# Designing a nanobody against a DUF4429 protein

A leucine in a target loop sits at the heart of this site, where the starting nanobody meets it with CDR1, CDR3 and the framework. The target is a DUF4429 domain-containing protein from Bacillota. All structures and binding outcomes here are computational estimates, and none has been measured.

Target sequence: MTKEFENIVIDPKERKFKIIDGTTGEYSLDDIDTISILNEQASFKGKSEPFLHQVLGGITFSSGAMEPQLYVGLKIKMKDGNNLALYVSKKPVNFNSDIYHHDVKEAQNIKSLLNKAA

Starting nanobody: QLQLVESGGGLVQAGGSMRLSCAASRNIGGNLVGWHRQAPGKQRELVAKIDDTETYYADSVKGRFTISRDNTKNTVYLQMNSLKVEDTAVYYCAAISNDDGREYWGQGTQVTVSS

Folding the sequences together gives this model.
């Protein structure tokens, strides 16, 4: 049964998934190797390799700066070694906020659906 | 889930060196792992972090501390050189689990730098 989210469409019958926010494109469910839930510091989205700059909780480096905002997402490692990015957060979110936790739960749900379909 | 256990803390003279270990209950290669510290009366601060390809350090420890990873032992290290009294703190290991996207913390290990 096709599962449609704002950021991904999962079609188990056709054995495909389509990434809408991230590494845009259509891919085979049979090519998925592993799926990781991670984040991306918001200032780096689109400026470096996806998920290279993750936020870890606590006070940021130097000067007592506030924690940077982030996007929650999935890194989908394919059997050929390619890594795909799927962003779950629609906007930058604060670490440990209610929206952050919602996005983590949604990432867990999408990961579960991809694993079941694969 | 993911368990983290710090070790290697203790008493050390200023100018000395110490290596902290963060042993994980499973392989955490590719996971974001960091060392935080909290001195008495101060907020917990991020000291160093390592992910798949990069390392990051607080300005106060650059050039003195090195974070590294040994995936064969499921362990992340913090090598601390040229220690100062100001480095006295409880040091915590934390990681974001790639499995569930949640943050996990160790119990902490005390580092005391004497003059």
């Amino acid at each position: 049964m096709t599962k449609e989210f704002e950021n991904i469409v999962i079609d188990p019958k056709e054995r495909k998934f389509k990434i809408i926010d991230g590494t845009t494109g259509e891919y085979s469910l049979d090519d998925i190797d592993t799926i990781s839930i991670l984040n991306e510091q918001a200032s780096f989205k689109g400026k470096s390799e996806p998920f290279l700059h993750q936020v870890l909780g606590g006070i940021t480096f130097s000067s007592g700066a506030m924690e940077p905002q982030l996007y929650v997402g999935l890194k989908i490692k394919m059997k050929d070694g390619n890594n795909l990015a799927l962003y779950v957060s629609k906007k930058p979110v604060n670490f440990n906020s209610d929206i952050y936790h919602h996005d983590v739960k949604e990432a867990q749900n999408i990961k579960s659906l991809l694993n079941k379909a694969a | 889930q993911l368990q983290l256990v710090e070790s290697g803390g203790g008493l050390v003279q200023a100018g000395g060196s110490m290596r902290l270990s963060c042993a994980a209950s499973r392989n955490i290669g590719g996971n974001l792992v960091g060392w935080h510290r909290q001195a008495p009366g101060k907020q917990r601060e991020l000291v160093a972090k390592i992910d798949d390809t990069e390392t990051y350090y607080a300005d106060s420890v650059k050039g003195r501390f090195t974070i590294s990873r040994d995936n064969t032992k499921n362990t992340v290290y913090l090598q601390m050189n040229s220690l100062k009294v100001e480095d006295t703190a409880v040091y915590y290991c934390a990681a974001i689990s790639n499995d569930d996207g949640r943050e996990y913390w160790g119990q902490g290990t005390q580092v005391t730098v004497s003059s």

Numbering is sequential along each chain rather than by an antibody scheme. The central leucine is target L56, surrounded by binder L32, H36 and I96. In CDR3, binder N98 pairs backbones with target strand residue I37, while the backbones of binder D99 and D100 hydrogen-bond to target helix residues K111 and Q108.

Every mutation is in the binder, and each design is compared with the reference, the best design so far.

## CDR3 and CDR1 around the target's strand and loop

Is D100H+G101M predicted to gain affinity?

Result: No, predicted affinity falls sharply. In the reference, binder D100 bonds through its backbone to target Q108, and binder G101 grazes target I37, Y100 and V104. The variant has no reliable placement. Larger side chains may crowd this turn, but neither mutation is tested alone.

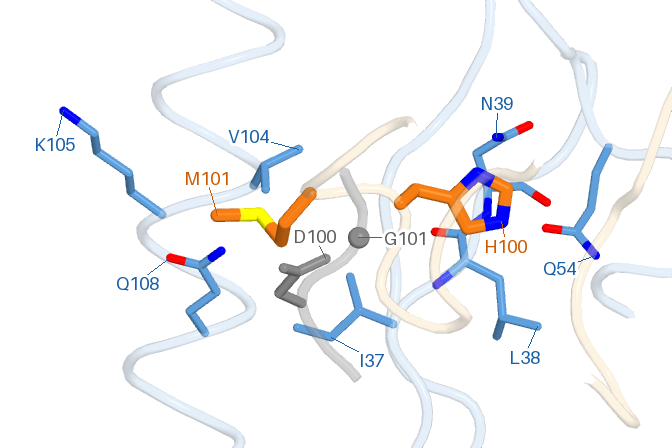
D100H+G101M is overlaid on the reference pose near target I37, V104 and Q108, with old side chains gray, new ones orange and target residues blue. In every panel, a dashed line is a polar contact in that particular model; the text follows the consensus of the predictions, so the two can differ.

Should you worry that S97N might wreck binding?

Result: No, it is expected to enhance binding, and it becomes the reference. Serine and asparagine both only brush target I37, so the contacts do not explain the gain.

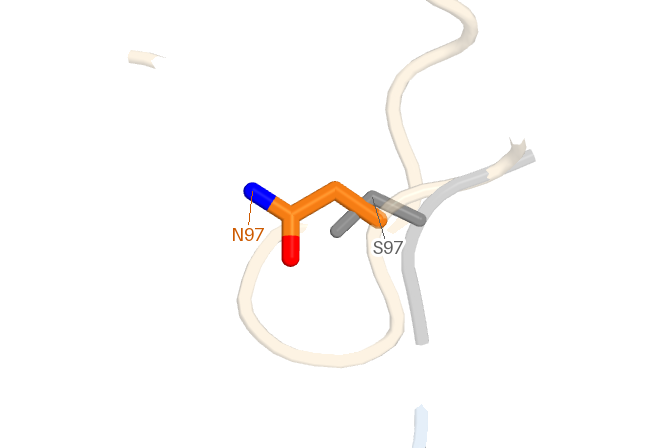
S97N is shown with no target residue close enough to draw.

Is N31V+N98S likely to harm binding?

Result: Yes, the predicted harm is large, with no dependable pose. Binder N31 has no steady target contact, whereas N98 rests against target S36 and pairs with target I37. That makes N98S the likelier cause, though it is not isolated.

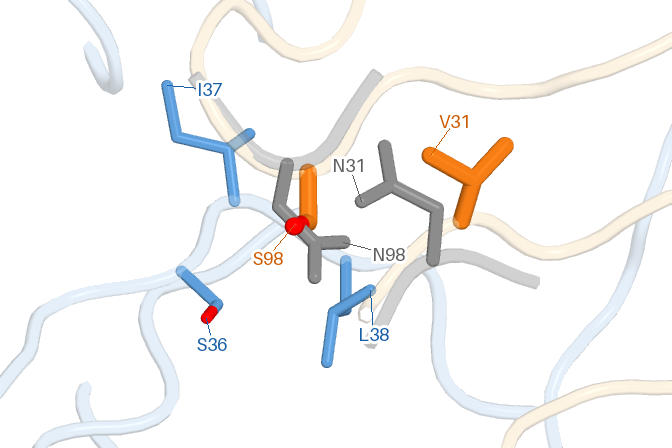
N31V+N98S is shown with target S36, I37 and L38.

Is it true that I96N would leave binding unaffected?

Result: Yes, predicted binding is essentially unchanged, and the reference keeps isoleucine. Packing against target L56 gives way to light contact with target I37, L38, N39 and L56. Binder H36 gains contact with target I59, which may compensate.

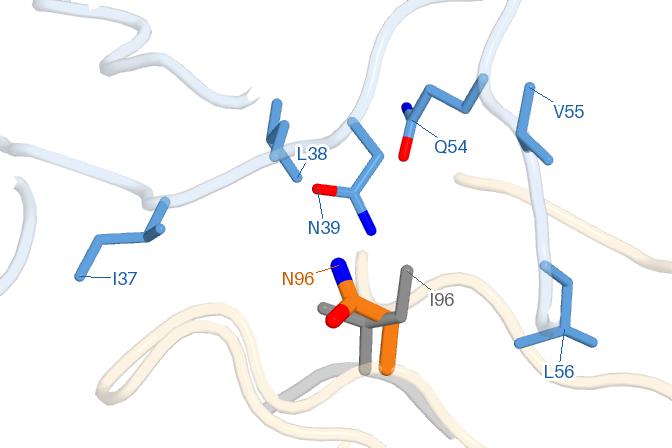
I96N is shown with target I37, L38, N39 and L56.

Does G34T raise predicted affinity?

Result: No, it greatly reduces it, and the complex cannot be modelled with confidence. Binder G34 in CDR1 lies just within reach of target L56, probably leaving too little room for a branched threonine.

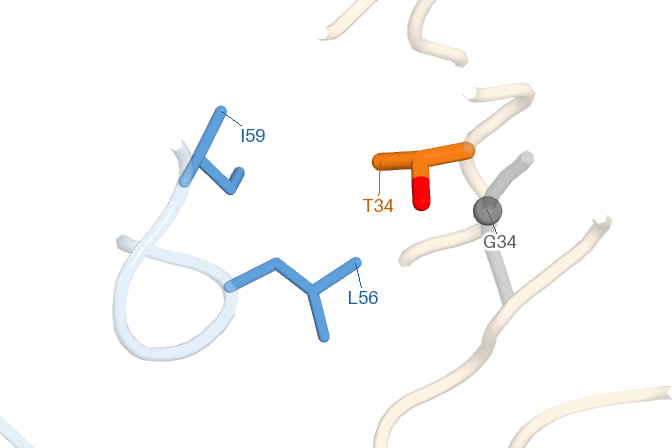
G34T is shown with target L56 and I59.

## The CDRs along the target's helices and loops

Is there reason to fear that D51L+D100Y spoils binding?

Result: Yes, binding is predicted to worsen greatly. In the reference, binder D51 in CDR2 skims target Q54, and binder D100 bonds to target Q108. Without a trustworthy pose for the variant, its contacts cannot show which mutation matters.

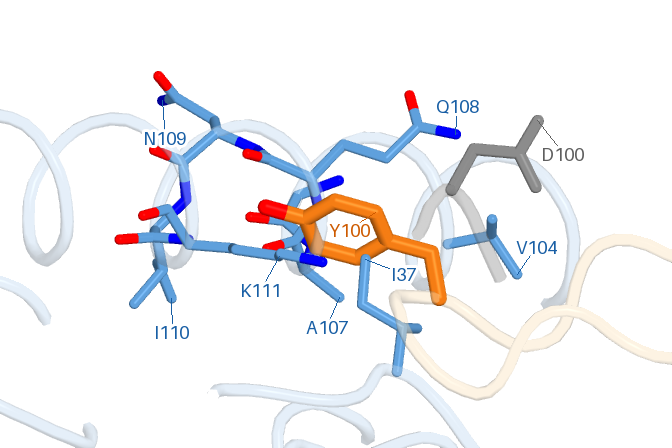
D100Y is overlaid on the reference pose near target V104, Q108 and K111.

Is D99R+R102Q likely to be harmful?

Result: Yes, predicted binding is far worse, with no reliable placement. Binder D99 has a backbone hydrogen bond and a salt bridge to target K111, while binder R102 grazes target V104 and Q108. Putting a positive arginine beside that lysine plausibly contributes to the loss.

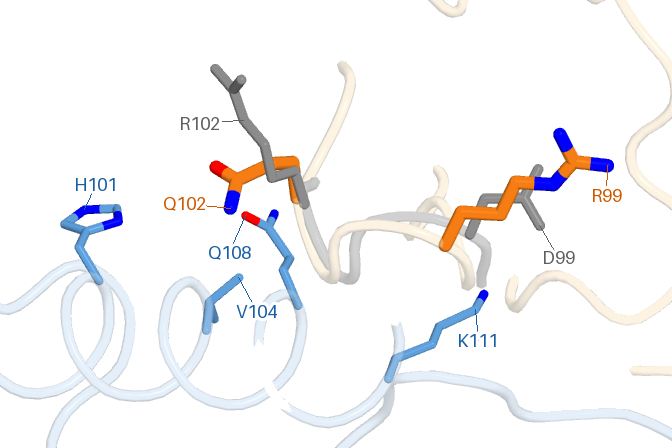
D99R+R102Q is overlaid on the reference pose near target V104, Q108 and K111.

Would D51L+E103P leave binding as it is?

Result: No, predicted binding rises greatly, and both mutations join the reference. Binder L51 packs against target Q54, which aspartate only skims. Binder P103 gives up glutamate's contacts with target L56 and G57, keeps target F95 and adds target Y100. The pose shifts, bringing binder I96 against target F95 and letting the backbone of binder G101 bond to target Y100.

Proline may suit these aromatic rings and stiffen CDR3, though the credit belongs to the pair. D51L's presence here also points to D100Y as the trouble in their shared design.

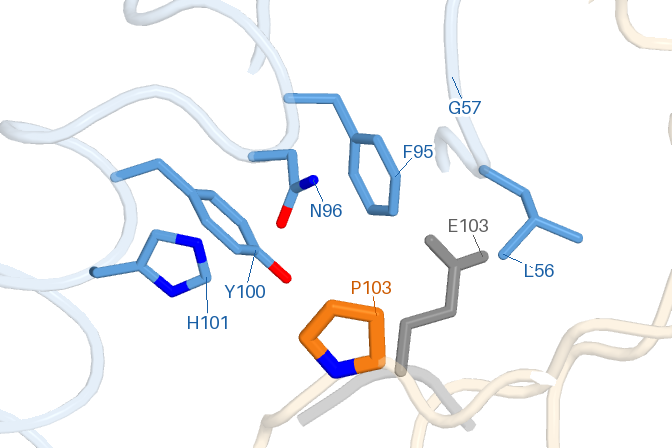
E103P is shown with target L56, G57, F95 and Y100.

Is Y56V+N98M a gain-of-affinity change?

Result: No, modelled affinity drops steeply. Binder position 56 in CDR2 trades faint contact with target T60 and F61 for packing against target L52. Binder M98 keeps target S36 and I37, loses L38 and bonds through its backbone to K111. The shifted pose adds contacts elsewhere, but loses binder L32's packing and H36's hydrogen bond with target L56, which may matter more.

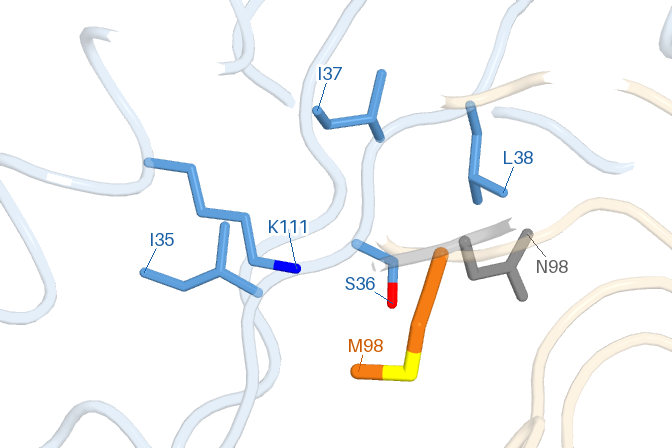
N98M is shown with target S36, I37, L38 and K111.

Should you be concerned about G101L+P103K?

Result: Yes, binding is predicted to be much weaker. Binder L101 keeps the backbone bond to target Y100 and nestles among target I37, L38, V72, Y100 and V104. Binder K103 leaves the aromatic rings for target L56 and G57. The pose shifts, and binder N98 no longer pairs with target I37, so the added packing may come at the expense of backbone alignment.

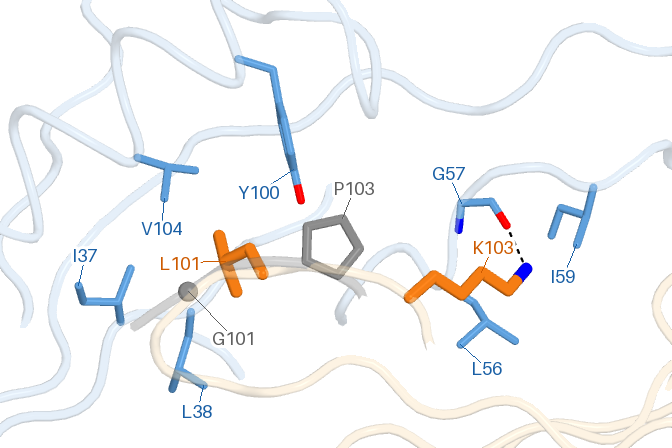
G101L+P103K is shown with target I37, L38, L56 and Y100.

Is L32Q+D100W likely to hurt binding?

Result: Yes, the expected loss is severe, and no convincing pose emerges. Binder L32 covers target Q54, V55 and L56, a job polar glutamine may do poorly. Tryptophan also places another bulky ring at the position that bonds to target Q108. Either could be responsible.

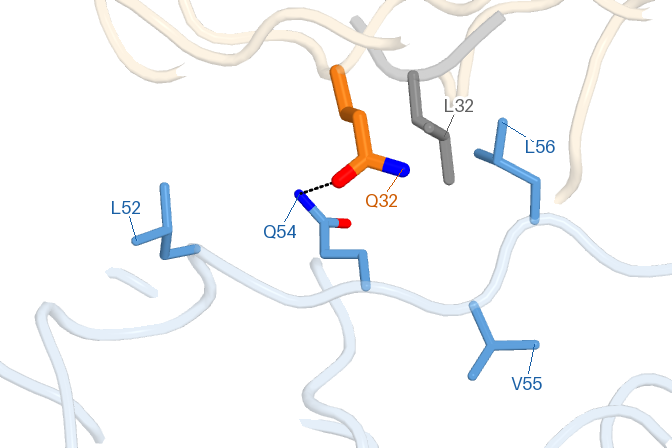
L32Q is shown with target Q54, V55 and L56.

Is it true that N97D+R102L makes no difference?

Result: No, predicted binding improves, and this design becomes the reference. Binder D97 still only brushes target I37. Binder L102 settles against target V104, which arginine merely grazes, and binder W105 gains contact with target F95. Matching leucine to a nonpolar valine is a plausible explanation, although N97D may contribute.

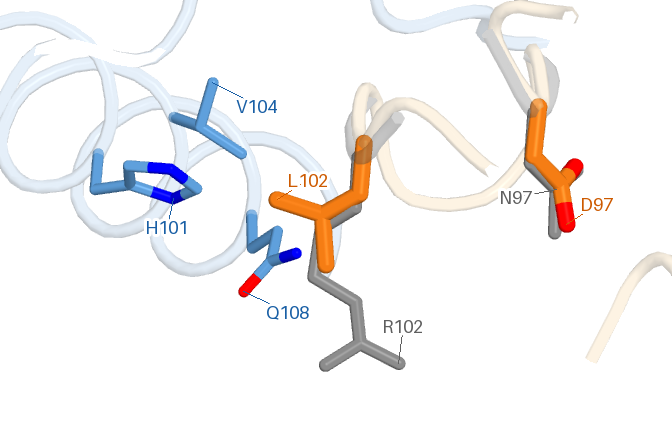
N97D+R102L is shown with target H101, V104 and Q108.

## The nonpolar contacts and the CDR3 turn

Does I96L+D100G improve predicted affinity?

Result: No, it lowers it greatly. Binder L96 retains target L56 and F95. Binder G100 bonds to the backbone of target I37 instead of to Q108, and binder D99 loses its bond to target K111. Despite new contacts elsewhere, flexible glycine may loosen the turn's hold on the helix.

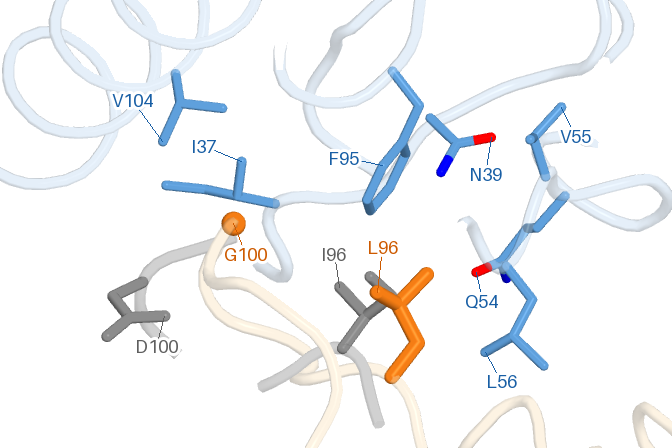
I96L+D100G is shown with target I37, L56 and F95.

Might L32E+Y56K wreck binding?

Result: Yes, a large decline is predicted. Binder E32 keeps target Q54 and L56 but loses V55. Binder K56 lies against target F61, where tyrosine only skims target T60, and binder K49 and L51 lose packing with the target loop. A charge beside target L56 may be costly, though the mutations are not separated.

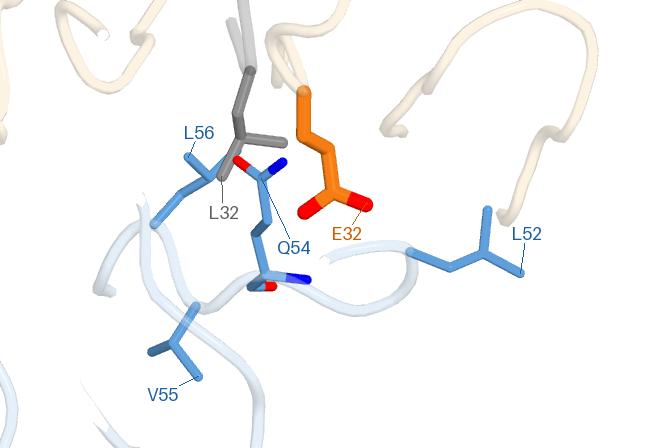
L32E is shown with target Q54, V55 and L56.

Is A94T+D97E likely to damage binding?

Result: Yes, computed binding is far poorer. Binder T94 still meets target L56, binder E97 still brushes target I37, and binder D99 even gains a salt bridge to target K111. The contacts leave this loss unexplained.

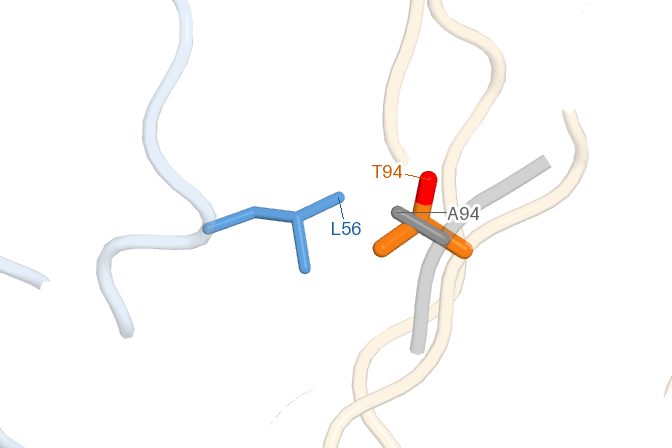
A94T is shown with target L56.

Would binding be unaffected by D100N+P103E?

Result: No, it is predicted to drop sharply. Binder N100 keeps the bond to target Q108, and binder E103 contacts target L56 as well as F95. However, binder L32 loses target V55, and binder W105 loses target F95. Removing proline may disturb this packing, though the lost charge at binder position 100 could also matter.

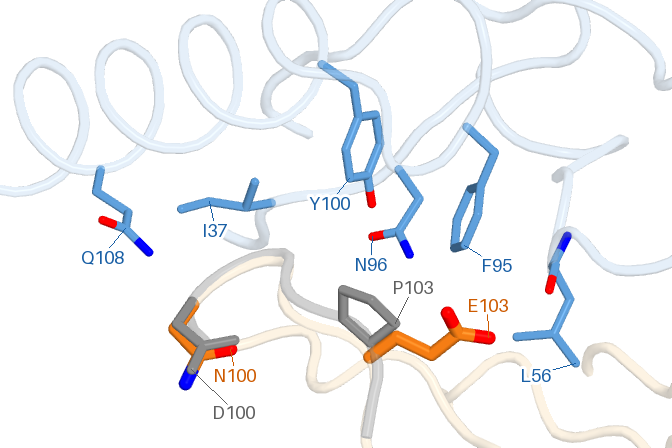
D100N+P103E is shown with target L56, F95, Y100 and Q108.

Is D99R+L102H expected to gain affinity?

Result: No, predicted affinity is much lower. Binder R99 keeps the backbone bond to target K111, and binder H102 keeps target V104 while adding a hydrogen bond to Q108. Again, binder L32 loses target V55 and binder W105 loses target F95. Repulsion from the lysine would fit both D99R designs, but neither isolates it.

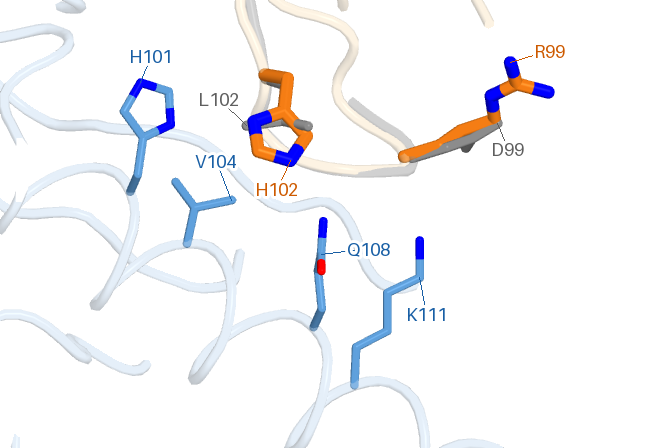
D99R+L102H is shown with target V104, Q108 and K111.

Should N98S+G101L worry you?

Result: Yes, binding is predicted to worsen greatly, with no credible pose. In the reference, binder N98 holds target S36, I37 and L38, while binder G101 bonds to target Y100. Every design altering either position fares badly, suggesting that the turn needs their particular shapes.

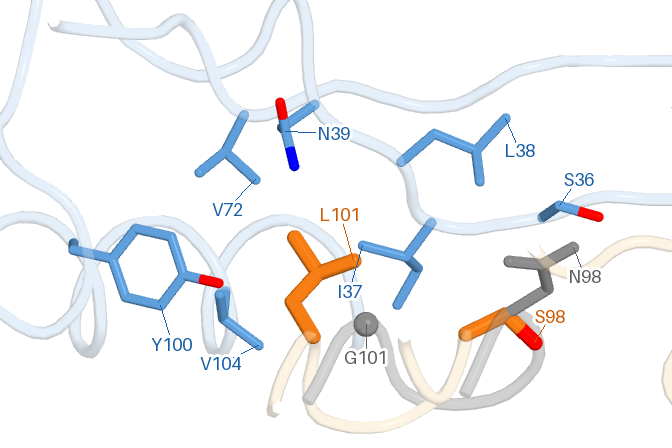
N98S+G101L is shown with target S36, I37, L38 and Y100.

## The whole interface

The best design carries D51L+S97D+R102L+E103P. It has a confidently modelled interface and is predicted to bind far better than the start.

Final sequence: QLQLVESGGGLVQAGGSMRLSCAASRNIGGNLVGWHRQAPGKQRELVAKILDTETYYADSVKGRFTISRDNTKNTVYLQMNSLKVEDTAVYYCAAIDNDDGLPYWGQGTQVTVSS

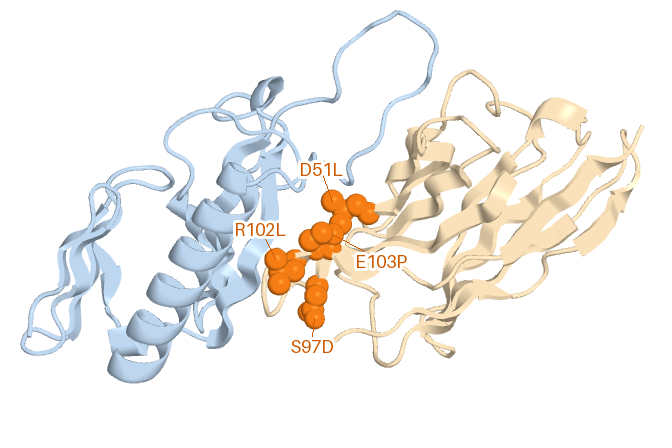
The final complex shows the target in pale blue and the binder in pale orange, with side chains that differ from the start as orange spheres.

The predictions favor a close, mostly nonpolar fit around target L56, built from binder L32, A94 and I96, with glycine at 34. Binder position 96 also tolerates asparagine in an early design. Binder H36 and K49 hydrogen-bond to the target loop's backbone, and binder L51 covers target L52 and Q54.

Along the target's strand and helices, they favor binder N98, D99, D100 and G101, whose backbones bond to target I37, K111, Q108 and Y100 respectively. Nonpolar side chains complete the fit, with binder L102 against target V104, and binder P103 and W105 against target F95.

They disfavor binders with polar or charged residues at 32, added bulk at 34, arginine at 99, or replacements for N98, D100, G101 and P103. Apart from G34T, these warnings rest on paired mutations, so each is less certain for a single position.